# A Nanobody Against a Small Helical Target, Swap by Swap

Let's start with a phenylalanine. It sits on a helix of our target, a DUF721 domain-containing protein from the Bacteroidota/Chlorobiota group, with its aromatic ring available to a binder.

Target sequence: MRRTNTEPLKDVIQRFLKIYGGDRKIKEIKLQNSWANVVGNNVDRQTEFIKISKSTFYVKLNSSVVKHELSMMKSKIIKRLNEEVGETLINEIVFL

That residue is the target's F16. Along the helices around it lie greasy L9, V12, I13, I19, I26 and I29, with Y20 and the charged R15, K25 and K30 among them. Polar Q32 and N33 lead towards acidic D44 and a strand carrying F49 and I50.

The binder is a nanobody, numbered here sequentially along the chain rather than by an antibody scheme.

Starting design: EVQLVESGGGLVQAGGSLRLSCVASGIRVRNSILAWYRQPPGNERDWVATIILGYLEYADSVKGRFTVSRDNAKNTLYLQMNSLEPEDTATYYCWDYFSKIWGQGTLVTVSS

Backbone model:
Amino acid sequence: MRRTNTEPLKDVIQRFLKIYGGDRKIKEIKLQNSWANVVGNNVDRQTEFIKISKSTFYVKLNSSVVKHELSMMKSKIIKRLNEEVGETLINEIVFL
Amino acid sequence: EVQLVESGGGLVQAGGSLRLSCVASGIRVRNSILAWYRQPPGNERDWVATIILGYLEYADSVKGRFTVSRDNAKNTLYLQMNSLEPEDTATYYCWDYFSKIWGQGTLVTVSS
């Protein structure tokens, strides 16, 4: 059984939330963090970077074939990403 | 599946420096909430530092001596440890907040 003092981390997160605009920012990070689960490890490995701005999910992929395949599935990917955070956080994906 | 693998531990004399690495897979360190913890022999795991995007916080006991950084291209989190003291002797772990996954740990021994 692991012995861990978690109180300092809770305080760090609360200070972060106070600075960076509350629970939405944590959910944005969680949504971005969930990309690999939604698209699978092979696609994730070809992903250069991910960014959310307002309600738009921006993603740059290293493969034009993968970019094309995913662009055909935008609605499905949006739905699954939002399900990971339990609310509708994004309404659009832009492939860069 | 999230995996975290620490490395860089070893034996170092007091006053010395050491850099630990935490290589991640299954997550992107750029889009994660990551922390360093340490467990001195026979003690609890104690929080050392946290990185959230560009926001950094450190335990009072390591401020000014330890620095967290990351290399997004290598998907790696670092802990630079300077001015090491015997009290810094511990197994150091990286930890992912969302998955709750720990690395296996890397041992740091600071001798006087």

Its first loop, CDR1, faces N33 and D44; CDR2 lies over F16; CDR3 covers L9, I13 and I29. Please keep one thing in mind: the structures are computed, and the binding effects, however plausible, are predictions, not measurements.

## R28L + W95Y + K100W

The first variant changes one CDR1 residue and two in CDR3, and computed binding goes down sharply. The starting design remains the parent. There, the binder's R28 forms a salt bridge with the target's D44, W95 packs against L9, and K100 has no steady contact. Leucine cannot keep that charge pair, but the model finds no trustworthy pose for this variant, so the contacts cannot divide the blame.

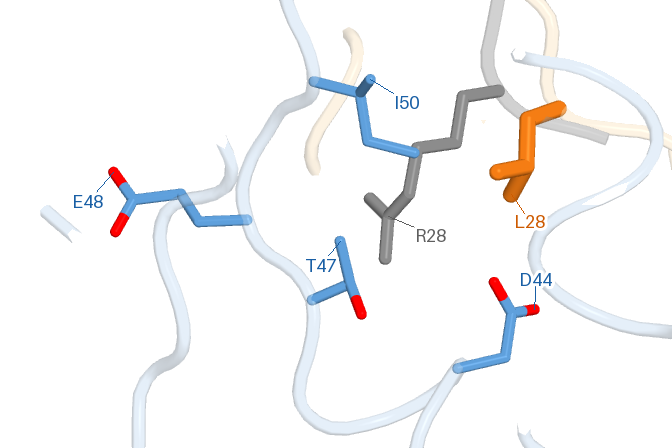
Close-up of R28L beside the target's D44, T47, E48 and I50, with the old side chain gray, the new one orange and the target's residues blue. Each close-up shows one of several predicted models, with close polar atoms joined by dashes; some don't hold up in repeat predictions, and the text doesn't count them.

## N31Y + G54D

Here one swap is in CDR1 and one in CDR2, and the predicted effect is positive. This variant becomes the parent. N31 hydrogen-bonds to the target's Q32 and packs on it; Y31 keeps the packing, adds I50, and its side chain hydrogen-bonds to I50's backbone. The binder's own backbone still bonds to N33. Tyrosine's larger, aromatic side chain probably helps, although G54D, which touches nothing before or after, may contribute.

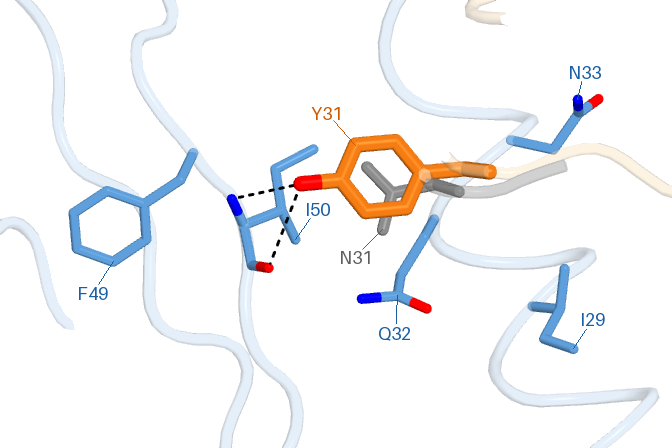
Close-up of N31Y with the target's I29, Q32, N33, F49 and I50.

## Y97D + K100D

Both swaps fall in CDR3, and they are predicted to diminish binding. The parent stays. Y97 packs on the target's L9 and I13, whereas D97 only grazes L9. Position 100 is out of steady contact either way. A likely reason is that a charged aspartate suits that greasy pair poorly.

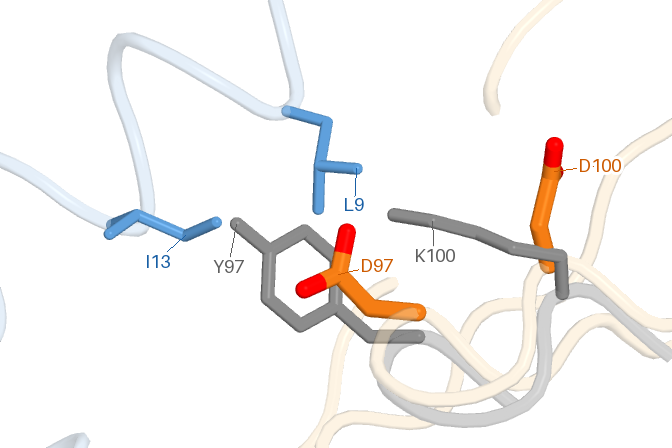
Close-up of Y97D and K100D near the target's L9 and I13.

## Y31N + F98W

This variant returns asparagine to position 31 and enlarges a CDR3 aromatic. Computed binding goes down, and the parent is kept. N31 regains its hydrogen bond to Q32 but loses I50. W98 still packs on the target's I26, K30 and N33, but no longer on I29. Losing tyrosine's reach to I50 may matter; the two swaps cannot be separated.

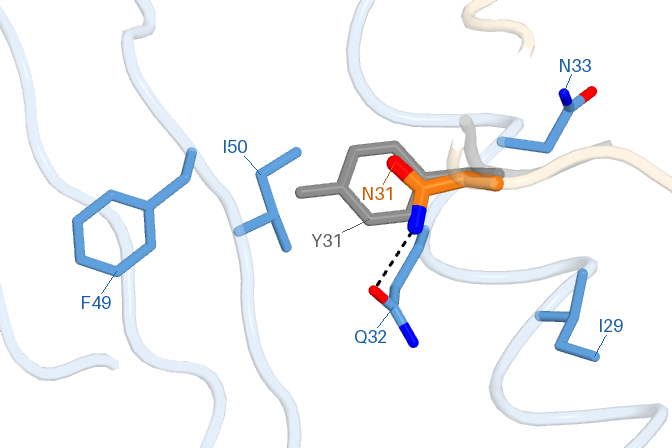
Close-up of Y31N with the target's I29, Q32, N33, F49 and I50.

## Y55N + Y97N

Two tyrosines, one in CDR2 and one in CDR3, become asparagine, and predicted binding is about level. The parent carries on. Y55 packs on V12, F16, I19 and Y20; N55 keeps only F16. N97 holds L9 but drops I13. With so much packing lost, the contacts don't explain the level result.

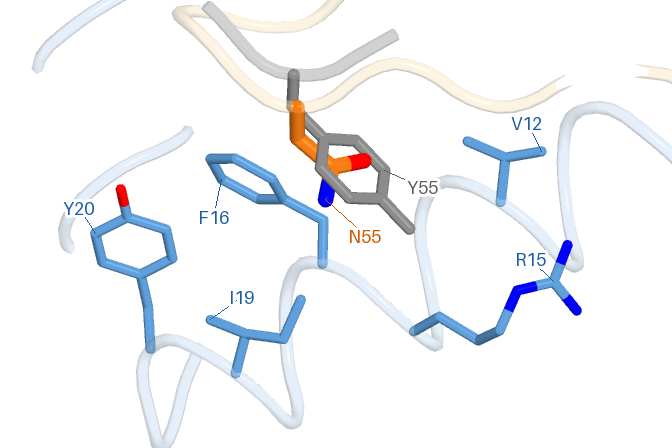
Close-up of Y55N with the target's V12, R15, F16, I19 and Y20.

## I27L + R30T + Y31R

All three swaps are in CDR1, and the predicted effect is roughly nil, so the parent is unchanged. Positions 27 and 30 make little contact. R31 still packs on Q32 and I50 and forms a salt bridge with the target's D44, while the binder's R28 lets go of that same residue. One charge pair seems to replace another, which may be why little changes.

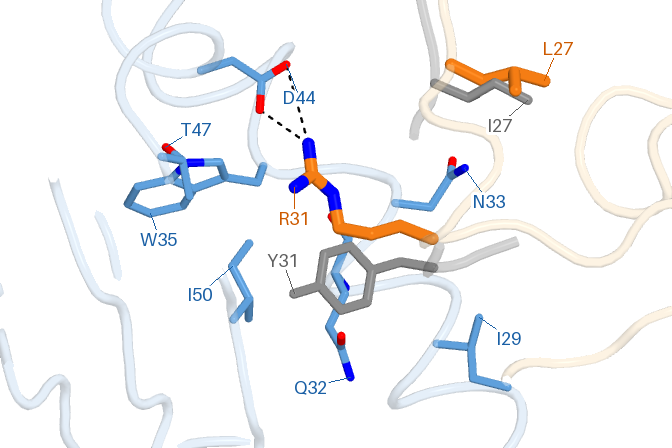
Close-up of Y31R and I27L with the target's I29, Q32, N33, W35, D44, T47 and I50.

## Y31E + Y55L + Y97F

One swap lands in each CDR, and computed binding goes down steeply. The parent holds its place. It has Y31 on Q32 and I50, Y55 around F16, and Y97 on L9 and I13. The variant gives no dependable pose. Glutamate near the target's acidic D44 is one plausible problem, but the other two swaps share the suspicion.

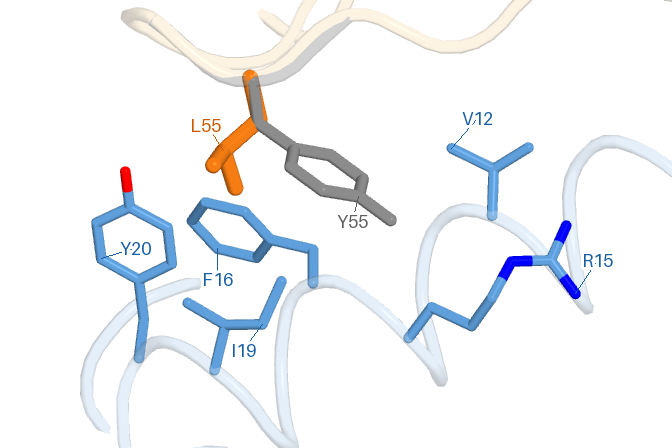
Close-up of Y55L, laid onto the earlier design's pose, with the target's V12, R15, F16, I19 and Y20.

## I27H + W95V + F98S

This variant alters CDR1 once and CDR3 twice, and is predicted to diminish binding greatly. The parent remains. F98 packs on the target's I26, I29, K30 and N33, and W95 on L9; their replacements make no steady contact. Small, polar serine probably cannot cover the surface a phenylalanine does, though W95V is also implicated.

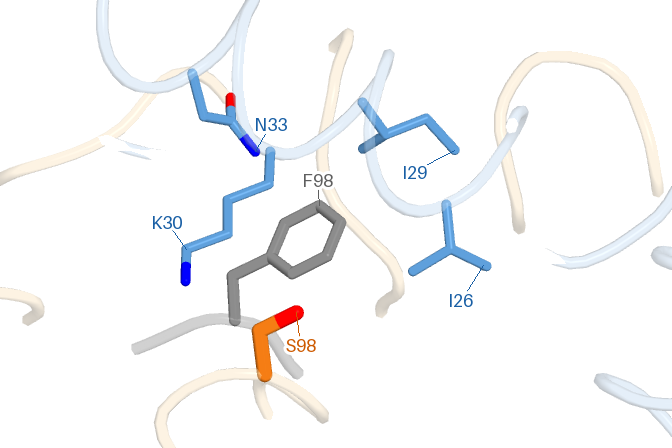
Close-up of F98S with the target's I26, I29, K30 and N33.

## I27N + Y55P

With one swap in CDR1 and one in CDR2, the predicted effect is negative, and the parent stays. Position 27 only brushes N33 before and after. Y55 packs on four target residues, and P55 on none. Proline has no aromatic ring to offer F16 and Y20, a plausible cause.

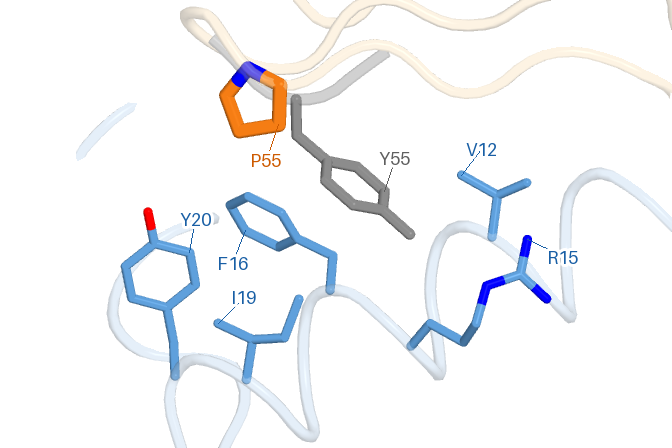
Close-up of Y55P with the target's V12, R15, F16, I19 and Y20.

## L53M + E57Y

Both swaps are in CDR2, and computed binding goes up. This variant takes over as the parent. L53 packs on the target's F16 and I29; M53 adds Y20 and K25. E57 has a salt bridge with R15, which Y57 gives up while still packing on R15 and V12. Methionine's longer side chain may explain the wider contact, but the credit is shared.

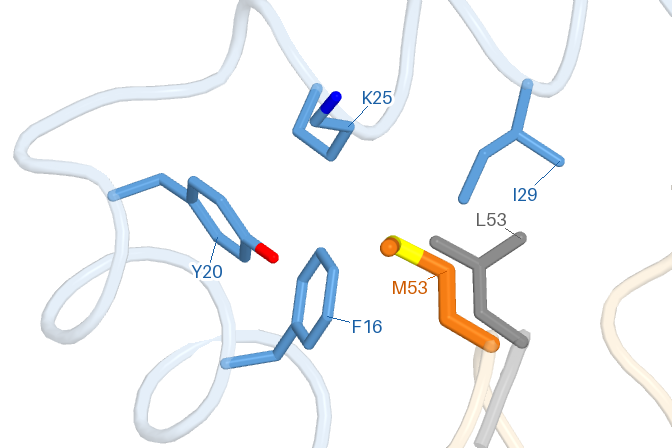
Close-up of L53M with the target's F16, Y20, K25 and I29.

## I52H + F98T

CDR2 and CDR3 each change once, and the predicted effect is strongly negative. The parent is retained. In it, I52 packs on F16, and F98 on I29, K30 and N33. No reliable pose emerges for the variant. Both swaps put a more polar side chain against greasy surface, a reasonable suspicion for either.

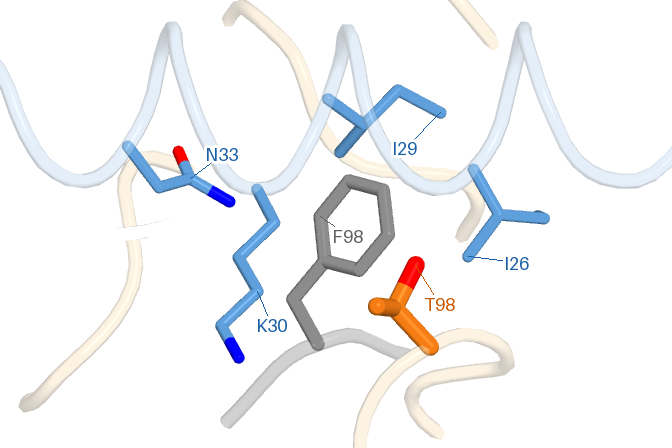
Close-up of F98T with the target's I26, I29, K30 and N33.

## S32N + I52V

One CDR1 swap and one CDR2 swap leave computed binding about where it was, so the parent doesn't change. S32 hydrogen-bonds to the target's N33, while N32 merely brushes it. V52 still packs on F16, as I52 does. Valine is also greasy and branched, which may be why it is tolerated.

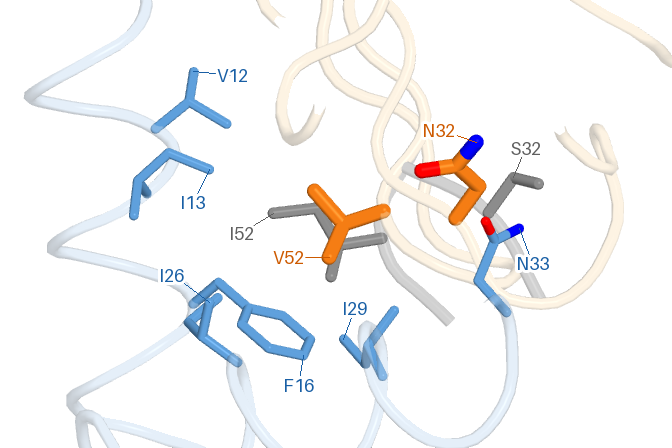
Close-up of I52V and S32N with the target's V12, I13, F16, I26, I29 and N33.

## R28N + Y55H + Y57W

This variant changes CDR1 once and CDR2 twice, and is predicted to boost binding. It becomes the new parent. N28 loses the salt bridge with D44. H55 keeps F16 and I19 and hydrogen-bonds to Y20. W57 swaps contact with R15 for F16, and keeps V12. Tryptophan's large aromatic surface plausibly suits those greasy neighbours, but no swap is isolated.

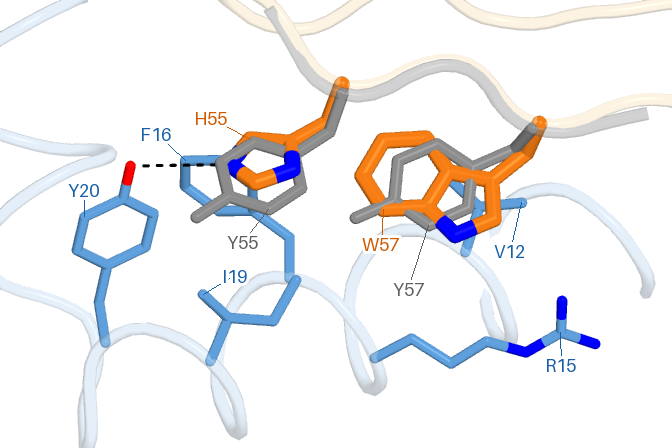
Close-up of Y57W and Y55H with the target's V12, R15, F16, I19 and Y20.

## N28G + F98S

With one swap in CDR1 and one in CDR3, computed binding goes down heavily, and the parent stands. N28 only grazes N33 and D44, while F98 packs on four target residues. The variant has no trustworthy pose, but losing the large aromatic at 98 looks the likelier cause.

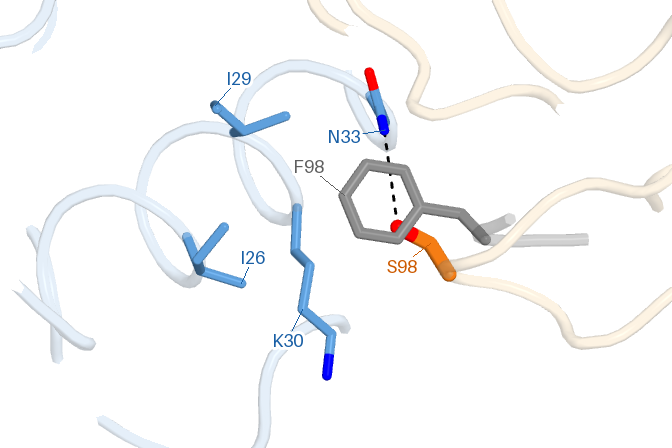
Close-up of F98S with the target's I26, I29, K30 and N33.

## Y97E + W57F

This pair, in CDR3 and CDR2, is predicted to diminish binding, so the parent is kept. F57 holds V12 but trades F16 for R15. E97 keeps I13 and loses L9, and the binder's W95 leaves L9 too. A charge against greasy residues is again a plausible fault, with F57's smaller ring a second candidate.

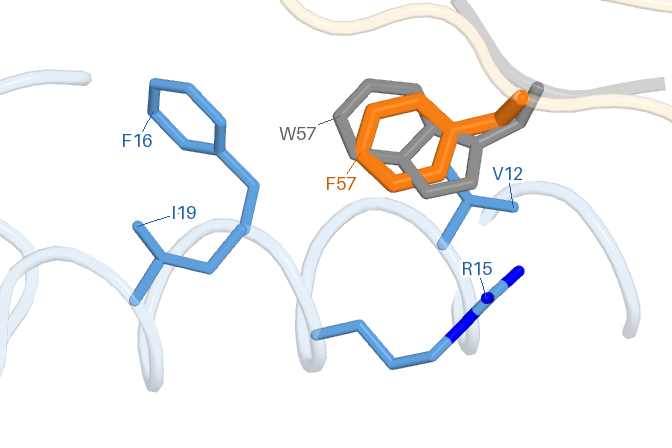
Close-up of W57F with the target's V12, R15, F16 and I19.

## Y31A + M53L + W57E

One CDR1 swap joins two in CDR2, and the predicted effect is severely negative. The parent remains. A31 loses I50, L53 keeps only I29, and E57 restores the salt bridge with R15 but gives up F16. Shorter side chains at 31 and 53 probably cost contact, and the regained charge pair evidently doesn't compensate in the prediction.

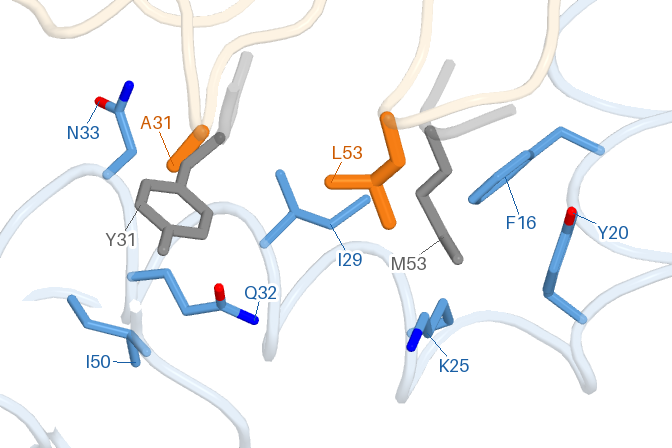
Close-up of Y31A and M53L with the target's F16, Y20, K25, I29, Q32, N33 and I50.

## R30Y + I52Y + F98L

All three CDRs change, and computed binding goes down by a large margin. The parent is untouched. R30 barely meets the target, I52 packs on F16, and F98 covers I26, I29, K30 and N33. The variant settles into no credible pose. Leucine is greasy but not aromatic, so the lost ring may matter; bulky Y52 could be equally at fault.

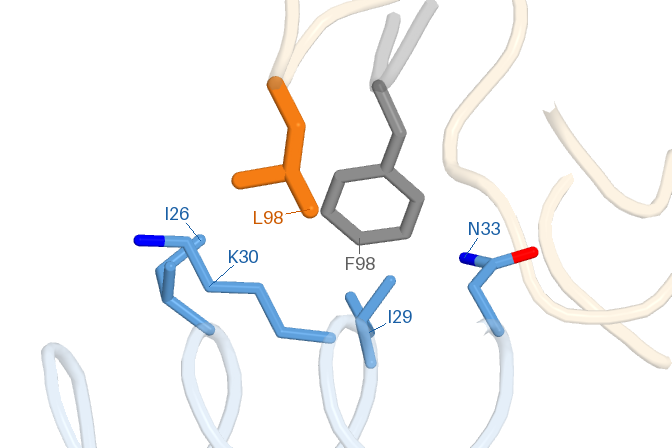
Close-up of F98L with the target's I26, I29, K30 and N33.

## Y31S + M53I

With one swap in CDR1 and one in CDR2, predicted binding drops far below the parent, which stays. S31 keeps Q32 and N33 but loses I50. I53 still packs on F16, K25 and I29, but not Y20. Serine is probably too small to replace tyrosine's contact with I50.

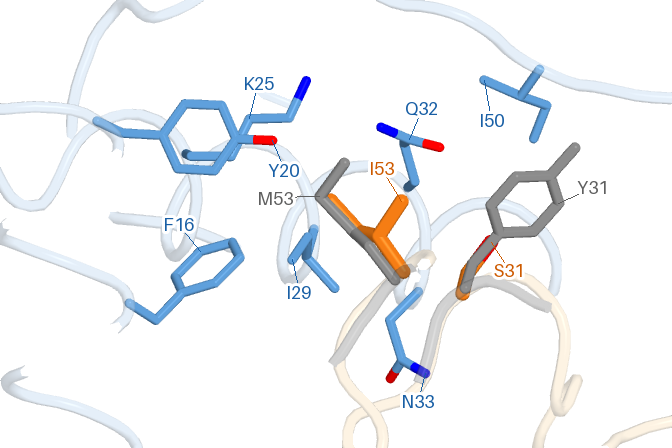
Close-up of Y31S and M53I with the target's F16, Y20, K25, I29, Q32, N33 and I50.

## The Design That Stands

The overall best is the R28N + Y55H + Y57W variant, which also carries N31Y, G54D, L53M and the position 57 change that tryptophan replaced. Its predicted binding is far better than the starting design's.

Final design: EVQLVESGGGLVQAGGSLRLSCVASGINVRYSILAWYRQPPGNERDWVATIIMDHLWYADSVKGRFTVSRDNAKNTLYLQMNSLEPEDTATYYCWDYFSKIWGQGTLVTVSS

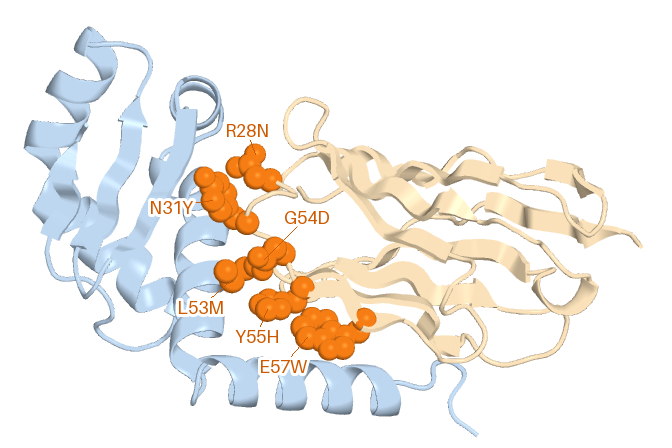
The whole final complex, with the target pale blue, the binder pale orange, and the side chains that differ from the start shown as orange spheres.

## What This Target Wants From a Binder

The predictions favor a greasy, largely aromatic surface over the target's helices. In CDR3, keep phenylalanine at 98, over I26 and I29: tryptophan, serine, threonine and leucine all appear in weaker variants, though never alone. Keep tryptophan at 95 on L9, with the same caution. At 97, tyrosine serves well and asparagine seems tolerable, but avoid acids beside L9 and I13.

In CDR2, the predictions favor methionine at 53, tryptophan at 57 and histidine at 55, all around F16. Position 52 accepts isoleucine or valine; histidine and tyrosine there accompany large losses. In CDR1, tyrosine at 31 reaches I50, and arginine looks comparable, while small or acidic replacements accompany losses.

Salt bridges look optional: those with D44 and R15 both disappear in variants predicted to improve. Most swaps came in company, so treat these as leanings, not proofs.